# Reshaping a Nanobody Surface, One Change at a Time

Target, a putative 2-succinyl-6-hydroxy-2,4-cyclohexadiene-1-carboxylate synthase from Alteromonadales: MLAYRCDGDSQRPVLVLLHGLLGDKDDWQAILPRLSRHFCCIALDLPGHGASPALEGDPDSSGFQRVVTHILSTLDELKINRFHLLGYSLGGRIALHLAQHLAKRSPERLLSLHLESCHPGLSDDAERAQRLEQDRRWQQKLLSLPITDFLALWYRQGVFASLSDAQRQRLIQKRAHNSPEALASIYLPTSLGQQADLAQLPGELTIPWHYYVGLQDDKFLALASAWQARQGISLTKVPKAGHNVHLAQPEAFCDALIANLRIQA

Starting binder, a nanobody of 118 residues: QVQLQESGGGLVQAGGSLRLSCAASGTISSNSIFGWYRQAPGKEREFVATITRDGKSAYADSVKGRFTISRDNAKNTVYLQMNSLKPEDTAVYYCAVLPWSFSGDLYWGQGTQVTVSS

Every structure and every effect on binding described here is computed, not observed in an experiment. Residues are numbered sequentially along each chain as shown.

The modelled site on the target is built mostly from two helical stretches. One runs from Glu127 to Trp138 and offers polar and charged side chains such as Gln130, Arg131 and Gln134. The other runs from Asp218 to Arg230 and is mixed: Asp218 and Lys219 bring opposite charges at one end, Leu221, Ala222, Ser225, Ala226 and Ala229 form a face of mostly small or nonpolar residues, and Arg230 adds a positive charge at the far end.

The starting binder meets this site with all three of its loops and part of its framework. In the framework, Arg45 forms a salt bridge with target Asp218, the Tyr37 side chain hydrogen-bonds to the backbone of the same residue, and Phe47 rests on Leu221 and Ser225. In the second loop, Asp54 pairs with target Arg230. The third loop reaches over Lys219 towards the other helix.

Each trial below alters one or two binder residues in the template, the best design so far. A variant predicted to be better becomes the next template; otherwise the template stays.

## Trial 1: S29A with S57L

Two changes come together. In the first loop, Ser29 hydrogen-bonds to target Glu127, and S29A removes its hydroxyl. In the second loop, Ser57 only grazes Ala229, and S57L puts a large nonpolar side chain there.

The pair is expected to be a much weaker binder, so the template is kept. The model gives no reliable placement for the variant, so its new contacts cannot be read. Loss of the hydrogen bond to Glu127 may contribute, but the two changes cannot be separated.

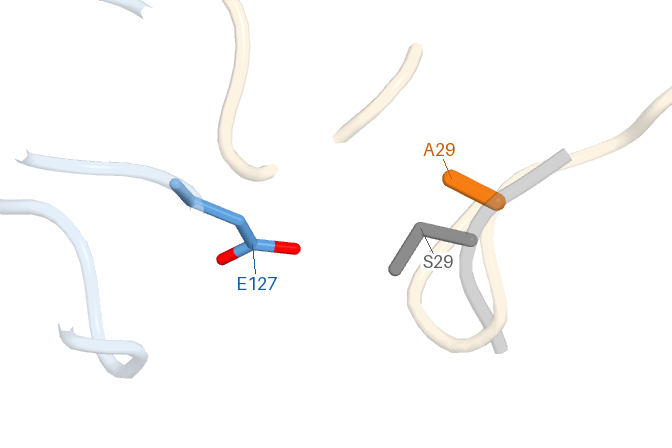
Close-up of S29A with target Glu127; the old side chain is gray, the new one orange and the target's residues blue. Throughout, dashed lines are the polar contacts of just the one model drawn; only those that persist from model to model count as bonds in the text.

## Trial 2: A58M

Ala58, in the second loop, sits against target Ser225. A58M replaces its single methyl group with a long, flexible, nonpolar side chain.

Predicted affinity is far lower, and the template does not change. The variant's pose is too uncertain to show where Met58 goes. A likely reason is size: a spot filled by alanine may have no room for methionine.

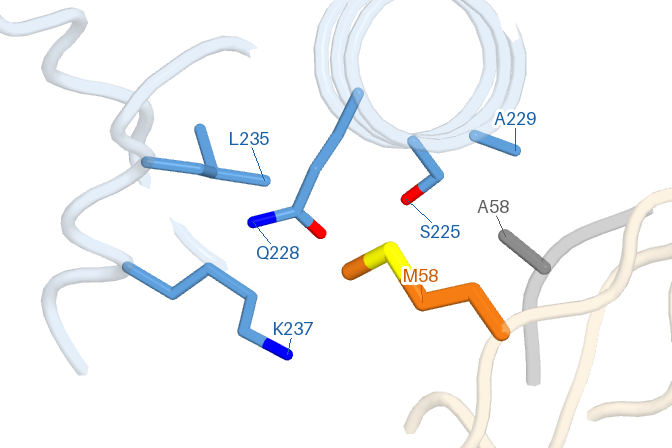
Close-up of A58M with target residues Ser225, Gln228, Ala229, Leu235 and Lys237.

## Trial 3: L106W

Leu106, in the third loop, covers target Asp218 and Lys219. L106W keeps a largely nonpolar side chain but makes it much bulkier and aromatic.

The change is predicted to impair binding, and the template stands. No trustworthy pose emerges for Trp106. Its bulk may be hard to fit where leucine sat.

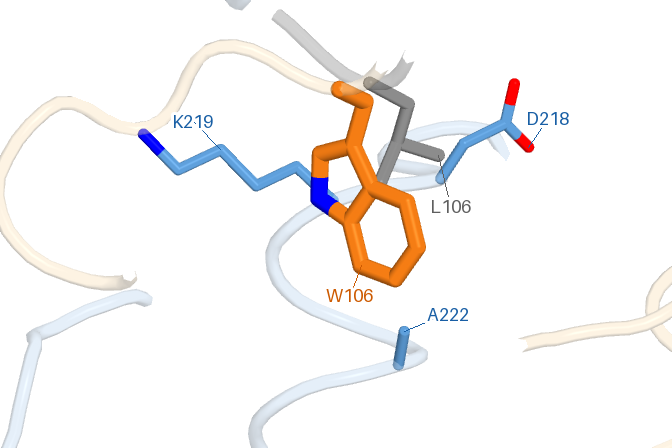
Close-up of L106W, the variant laid onto the earlier design's pose, with target residues Asp218, Lys219 and Ala222.

## Trial 4: A58K

The position beside target Ser225 is altered again. A58K exchanges the small Ala58 for a long side chain with a positive charge.

This is predicted to be strongly deleterious, so Ala58 remains in the template. The model cannot place the lysine with confidence. As with methionine, length is a plausible problem, and here charge may add to it.

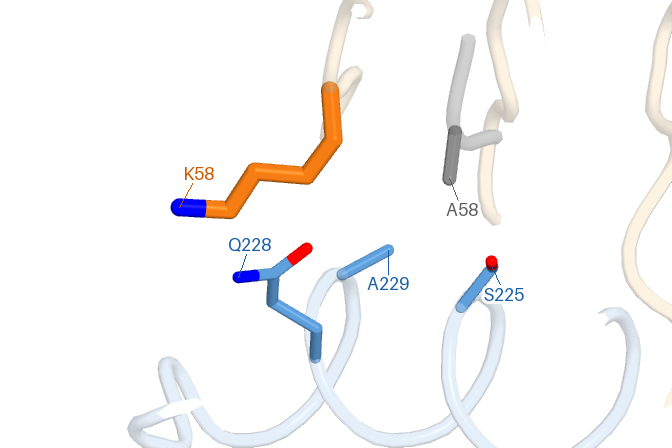
Close-up of A58K with target residues Ser225, Gln228 and Ala229.

## Trial 5: L106T

Here Leu106, resting on target Asp218 and Lys219, becomes threonine. L106T shortens the side chain and adds a hydroxyl.

The variant is expected to be a much weaker binder; the template still carries Leu106. Its contacts cannot be read from the uncertain pose. Threonine probably offers too little nonpolar surface to replace leucine.

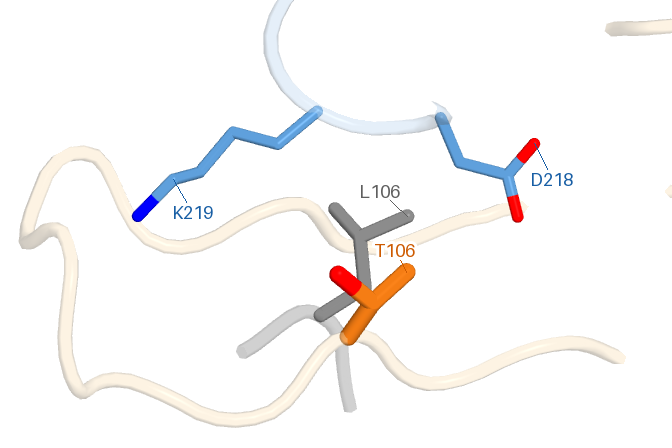
Close-up of L106T with target residues Asp218 and Lys219.

## Trial 6: S103N

Ser103, in the third loop, lies against target Arg131, while its backbone hydrogen-bonds to Lys219. S103N stays polar but introduces a larger side chain.

The change is expected to reduce affinity sharply, and it is not carried forward. With no dependable pose, the fate of both contacts is unknown. The extra size of asparagine may disturb a closely fitted part of the loop.

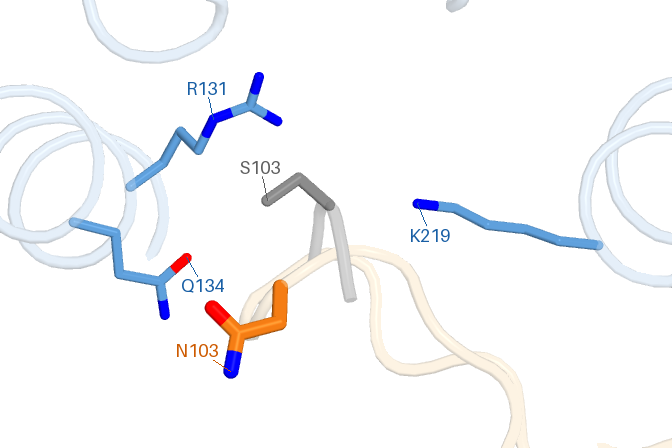
Close-up of S103N, the variant laid onto the earlier design's pose, with target residues Arg131, Gln134 and Lys219.

## Trial 7: T50S

Thr50, in the second loop, touches target Ser225 and Ala226. T50S keeps the hydroxyl and removes one methyl group.

Predicted affinity is lower, so Thr50 stays in the template. The variant's placement is unclear. The missing methyl group may matter, since it leaves less nonpolar surface to set against the helix.

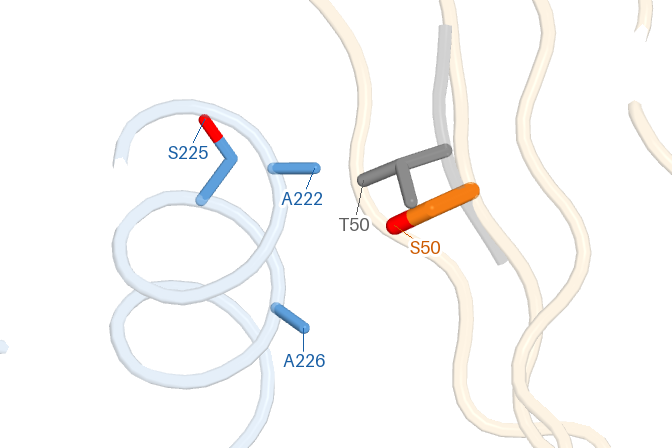
Close-up of T50S with target residues Ala222, Ser225 and Ala226.

## Trial 8: I33Y with L106M

Two changes are made together. Ile33, in the first loop, rests on target Ala226, and I33Y gives it a larger aromatic side chain with a hydroxyl. Leu106 covers Asp218 and Lys219, and L106M swaps it for a more flexible nonpolar residue.

The pair is expected to be a much stronger binder, and it becomes the new template. Met106 keeps both of leucine's contacts, while Tyr33 makes no lasting contact of its own. The whole pose shifts: Trp100 gains Ala126 and Gln130, and the backbone of Ser101 gains a hydrogen bond to Glu127. In exchange, the Ser29 hydrogen bond to Glu127 is lost, as are the contacts of Thr50 with Ser225 and of Thr52 with Arg230. The gain may come from this new arrangement, but the trial does not show which change is responsible.

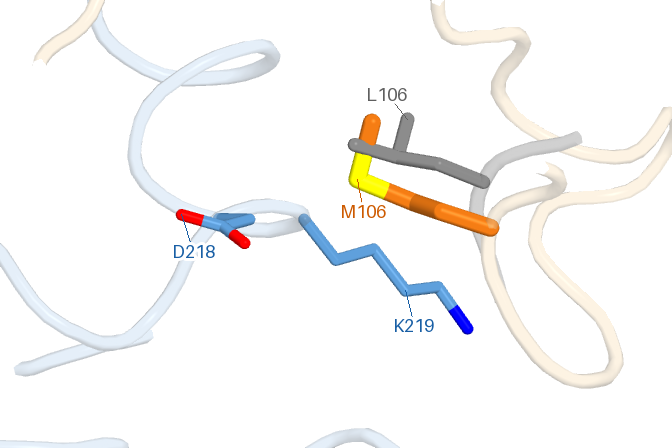
Close-up of L106M with target residues Asp218 and Lys219.

## Trial 9: Y33I with S57A

Y33I restores the original isoleucine in the first loop, and S57A trims a second-loop serine. In the template, neither Tyr33 nor Ser57 holds a steady contact with the target.

The double change is predicted to be deleterious, so the template keeps Tyr33 and Ser57. Ile33 regains Ala226, Ala57 just reaches Ala229, and Thr50 and Thr52 also pick up contacts on that helix. However, Ser101 loses its backbone hydrogen bond to Glu127 and its contact with Arg131. Those losses may outweigh the gains, though the share of each change is unknown.

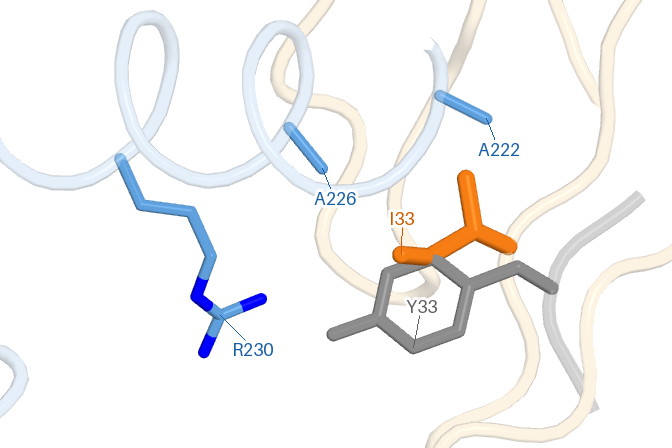
Close-up of Y33I with target residues Ala222, Ala226 and Arg230.

## Trial 10: Y33I with M106Q

Y33I is tried again, now beside M106Q. Tyr33 has no steady contact in the template, whereas Met106 covers target Asp218 and Lys219. Glutamine is similar in length to methionine but polar.

Predicted affinity falls by a wide margin, and the template is unchanged. The pose is too uncertain to compare contacts. Swapping a nonpolar side chain for a polar one at 106 may hurt, but Y33I could also contribute.

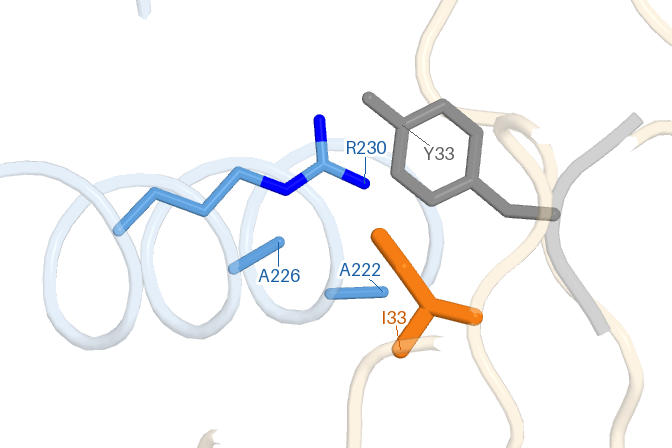
Close-up of Y33I with target residues Ala222, Ala226 and Arg230.

## Trial 11: S101A

Ser101, in the third loop, lies over target Glu127, Gln130 and Arg131, and its backbone hydrogen-bonds to Glu127. S101A removes only the hydroxyl.

The change is predicted to be beneficial, and Ala101 enters the template. All of the residue's contacts persist, including the backbone hydrogen bond, and the salt bridge between Asp54 and target Arg230 appears. The serine hydroxyl made no recorded hydrogen bond to the target, so removing it may cost little; why affinity should rise is less clear.

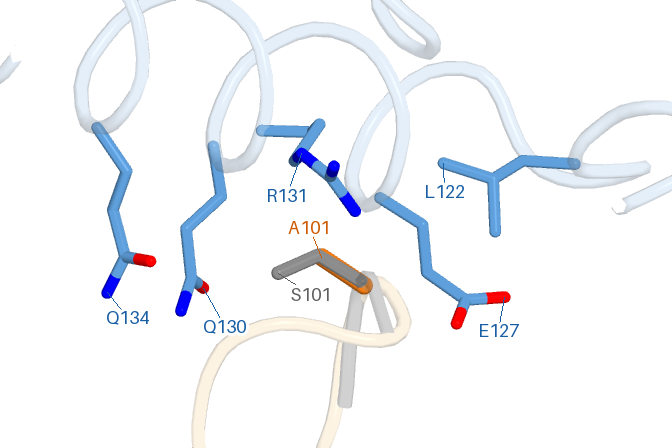
Close-up of S101A with target residues Leu122, Glu127, Gln130, Arg131 and Gln134.

## Trial 12: S103G

In the present template, Ser103 hydrogen-bonds to target Gln134. S103G removes the side chain altogether.

The variant is expected to be a much weaker binder, so Ser103 is retained. Gly103 makes only slight contact with Arg131, Gln134 and Lys219. Nearby, Trp100 loses Ala126, Ala101 loses Arg131 and Phe102 loses His119. Glycine cannot supply the side-chain hydrogen bond, and its flexibility may also loosen the loop.

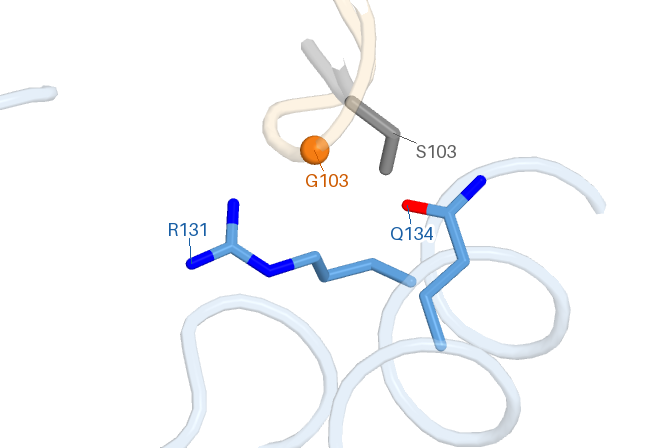
Close-up of S103G with target residues Arg131 and Gln134.

## Trial 13: K56I

Lys56, in the second loop, has only a marginal contact with target Arg230. K56I replaces a long, positively charged side chain with a branched, nonpolar one.

This change is expected to enhance affinity, and Ile56 joins the template. It now rests on both Ala229 and Arg230. A likely reason is that isoleucine suits the nonpolar Ala229 and no longer sets a positive charge near that of Arg230.

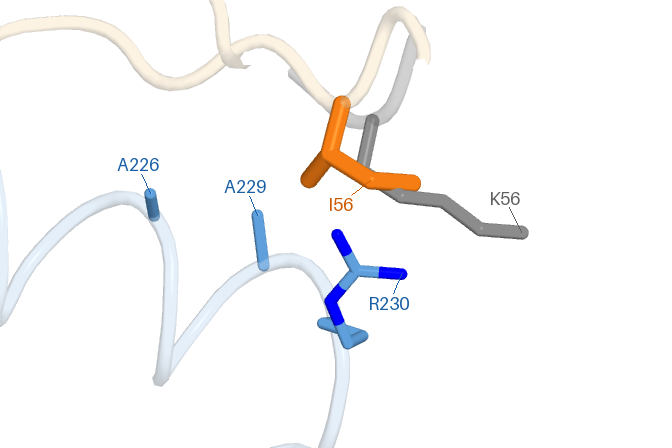
Close-up of K56I with target residues Ala226, Ala229 and Arg230.

## Trial 14: L98G

Leu98, at the start of the third loop, lies against target Lys219. L98G strips away its side chain.

Binding is predicted to be severely impaired, and the template keeps Leu98. Gly98 has no steady contact with the target, and the effects spread: Tyr33 loses Ala226 and Ala101 loses Gln130. Leucine probably provides nonpolar surface that glycine cannot.

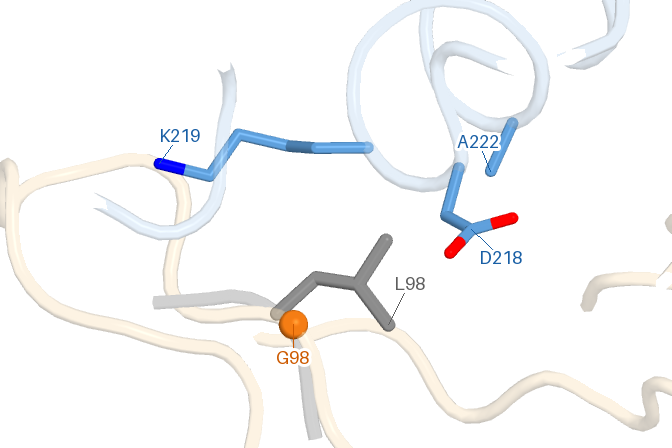
Close-up of L98G with target residues Asp218, Lys219 and Ala222.

## Trial 15: G104N with M106F

Both changes fall in the third loop. Gly104 forms a backbone-to-backbone hydrogen bond with target Gly158, and G104N gives it a polar side chain. Met106 covers Asp218 and Lys219, and M106F makes it aromatic.

Together they are expected to make a weaker binder, so the template stands. Asn104 hydrogen-bonds to Gln157 and touches Val159, but the bond to Gly158 is gone; Phe106 keeps both of methionine's contacts. The contacts alone do not settle why the pair falls short.

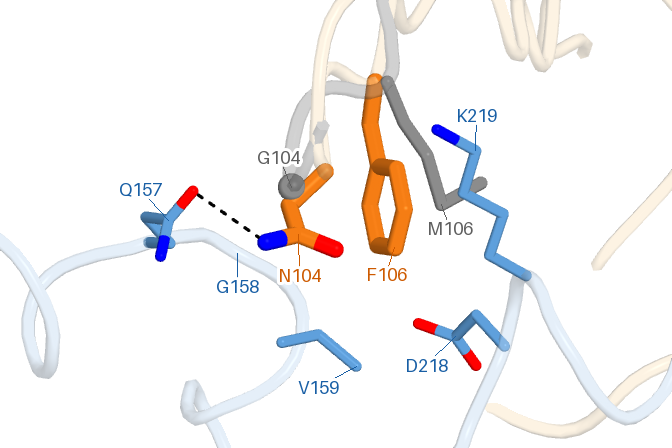
Close-up of G104N and M106F with target residues Gln157, Gly158, Val159, Asp218 and Lys219.

## The final design

The best design is the template from trial 13, which carries I33Y, K56I, S101A and L106M. It is predicted to bind far more strongly than the starting nanobody.

Final binder: QVQLQESGGGLVQAGGSLRLSCAASGTISSNSYFGWYRQAPGKEREFVATITRDGISAYADSVKGRFTISRDNAKNTVYLQMNSLKPEDTAVYYCAVLPWAFSGDMYWGQGTQVTVSS

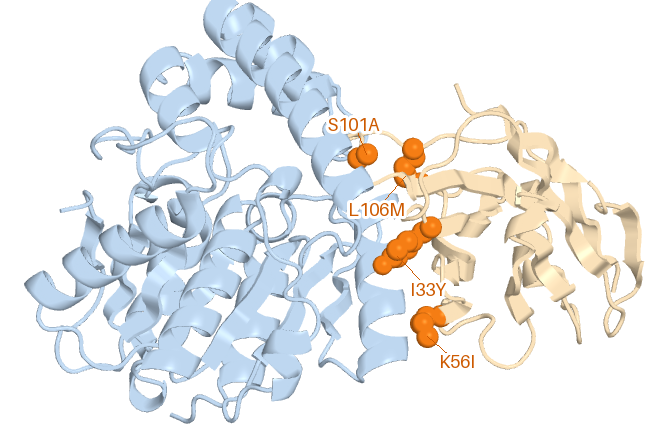
The whole final complex, with the target pale blue, the binder pale orange and the side chains that differ from the start shown as orange spheres.

## What this target wants from a binder

The predictions favor a framework that holds Asp218, with Arg45 for charge and Tyr37 for a hydrogen bond, while Phe47 covers Leu221, Ala222 and Ser225. These framework residues were never varied, so their importance is inferred from contacts alone.

Along the helix from Ala222 to Arg230, the second loop is best kept compact. Position 58 favors alanine over the longer methionine or lysine, and position 50 favors threonine over serine. Position 56 favors nonpolar isoleucine over lysine, while Asp54 supplies the negative charge that Arg230 can pair with.

In the third loop, position 98 needs a nonpolar side chain against Lys219, and glycine is a poor substitute. Position 106 appears to want a flexible, nonpolar side chain of middling size: threonine and tryptophan both look worse than leucine. Methionine, glutamine and phenylalanine were tried there only alongside other changes, so the case for methionine is less certain. Position 103 favors serine, with both the larger asparagine and the bare glycine predicted to be much worse. Position 101 favors alanine, whose backbone still bonds to Glu127.

Tyrosine at 33 belongs to the best design, and both trials that reverse it look worse, but it never changes alone. In the final model it touches Ala222, Leu223 and Ala226. Gly104 is likewise best left in place, with the same caution.

Overall, the predictions advise against long side chains at tight positions, polar replacements where Asp218 and Lys219 are covered, and glycine where a loop side chain makes contact.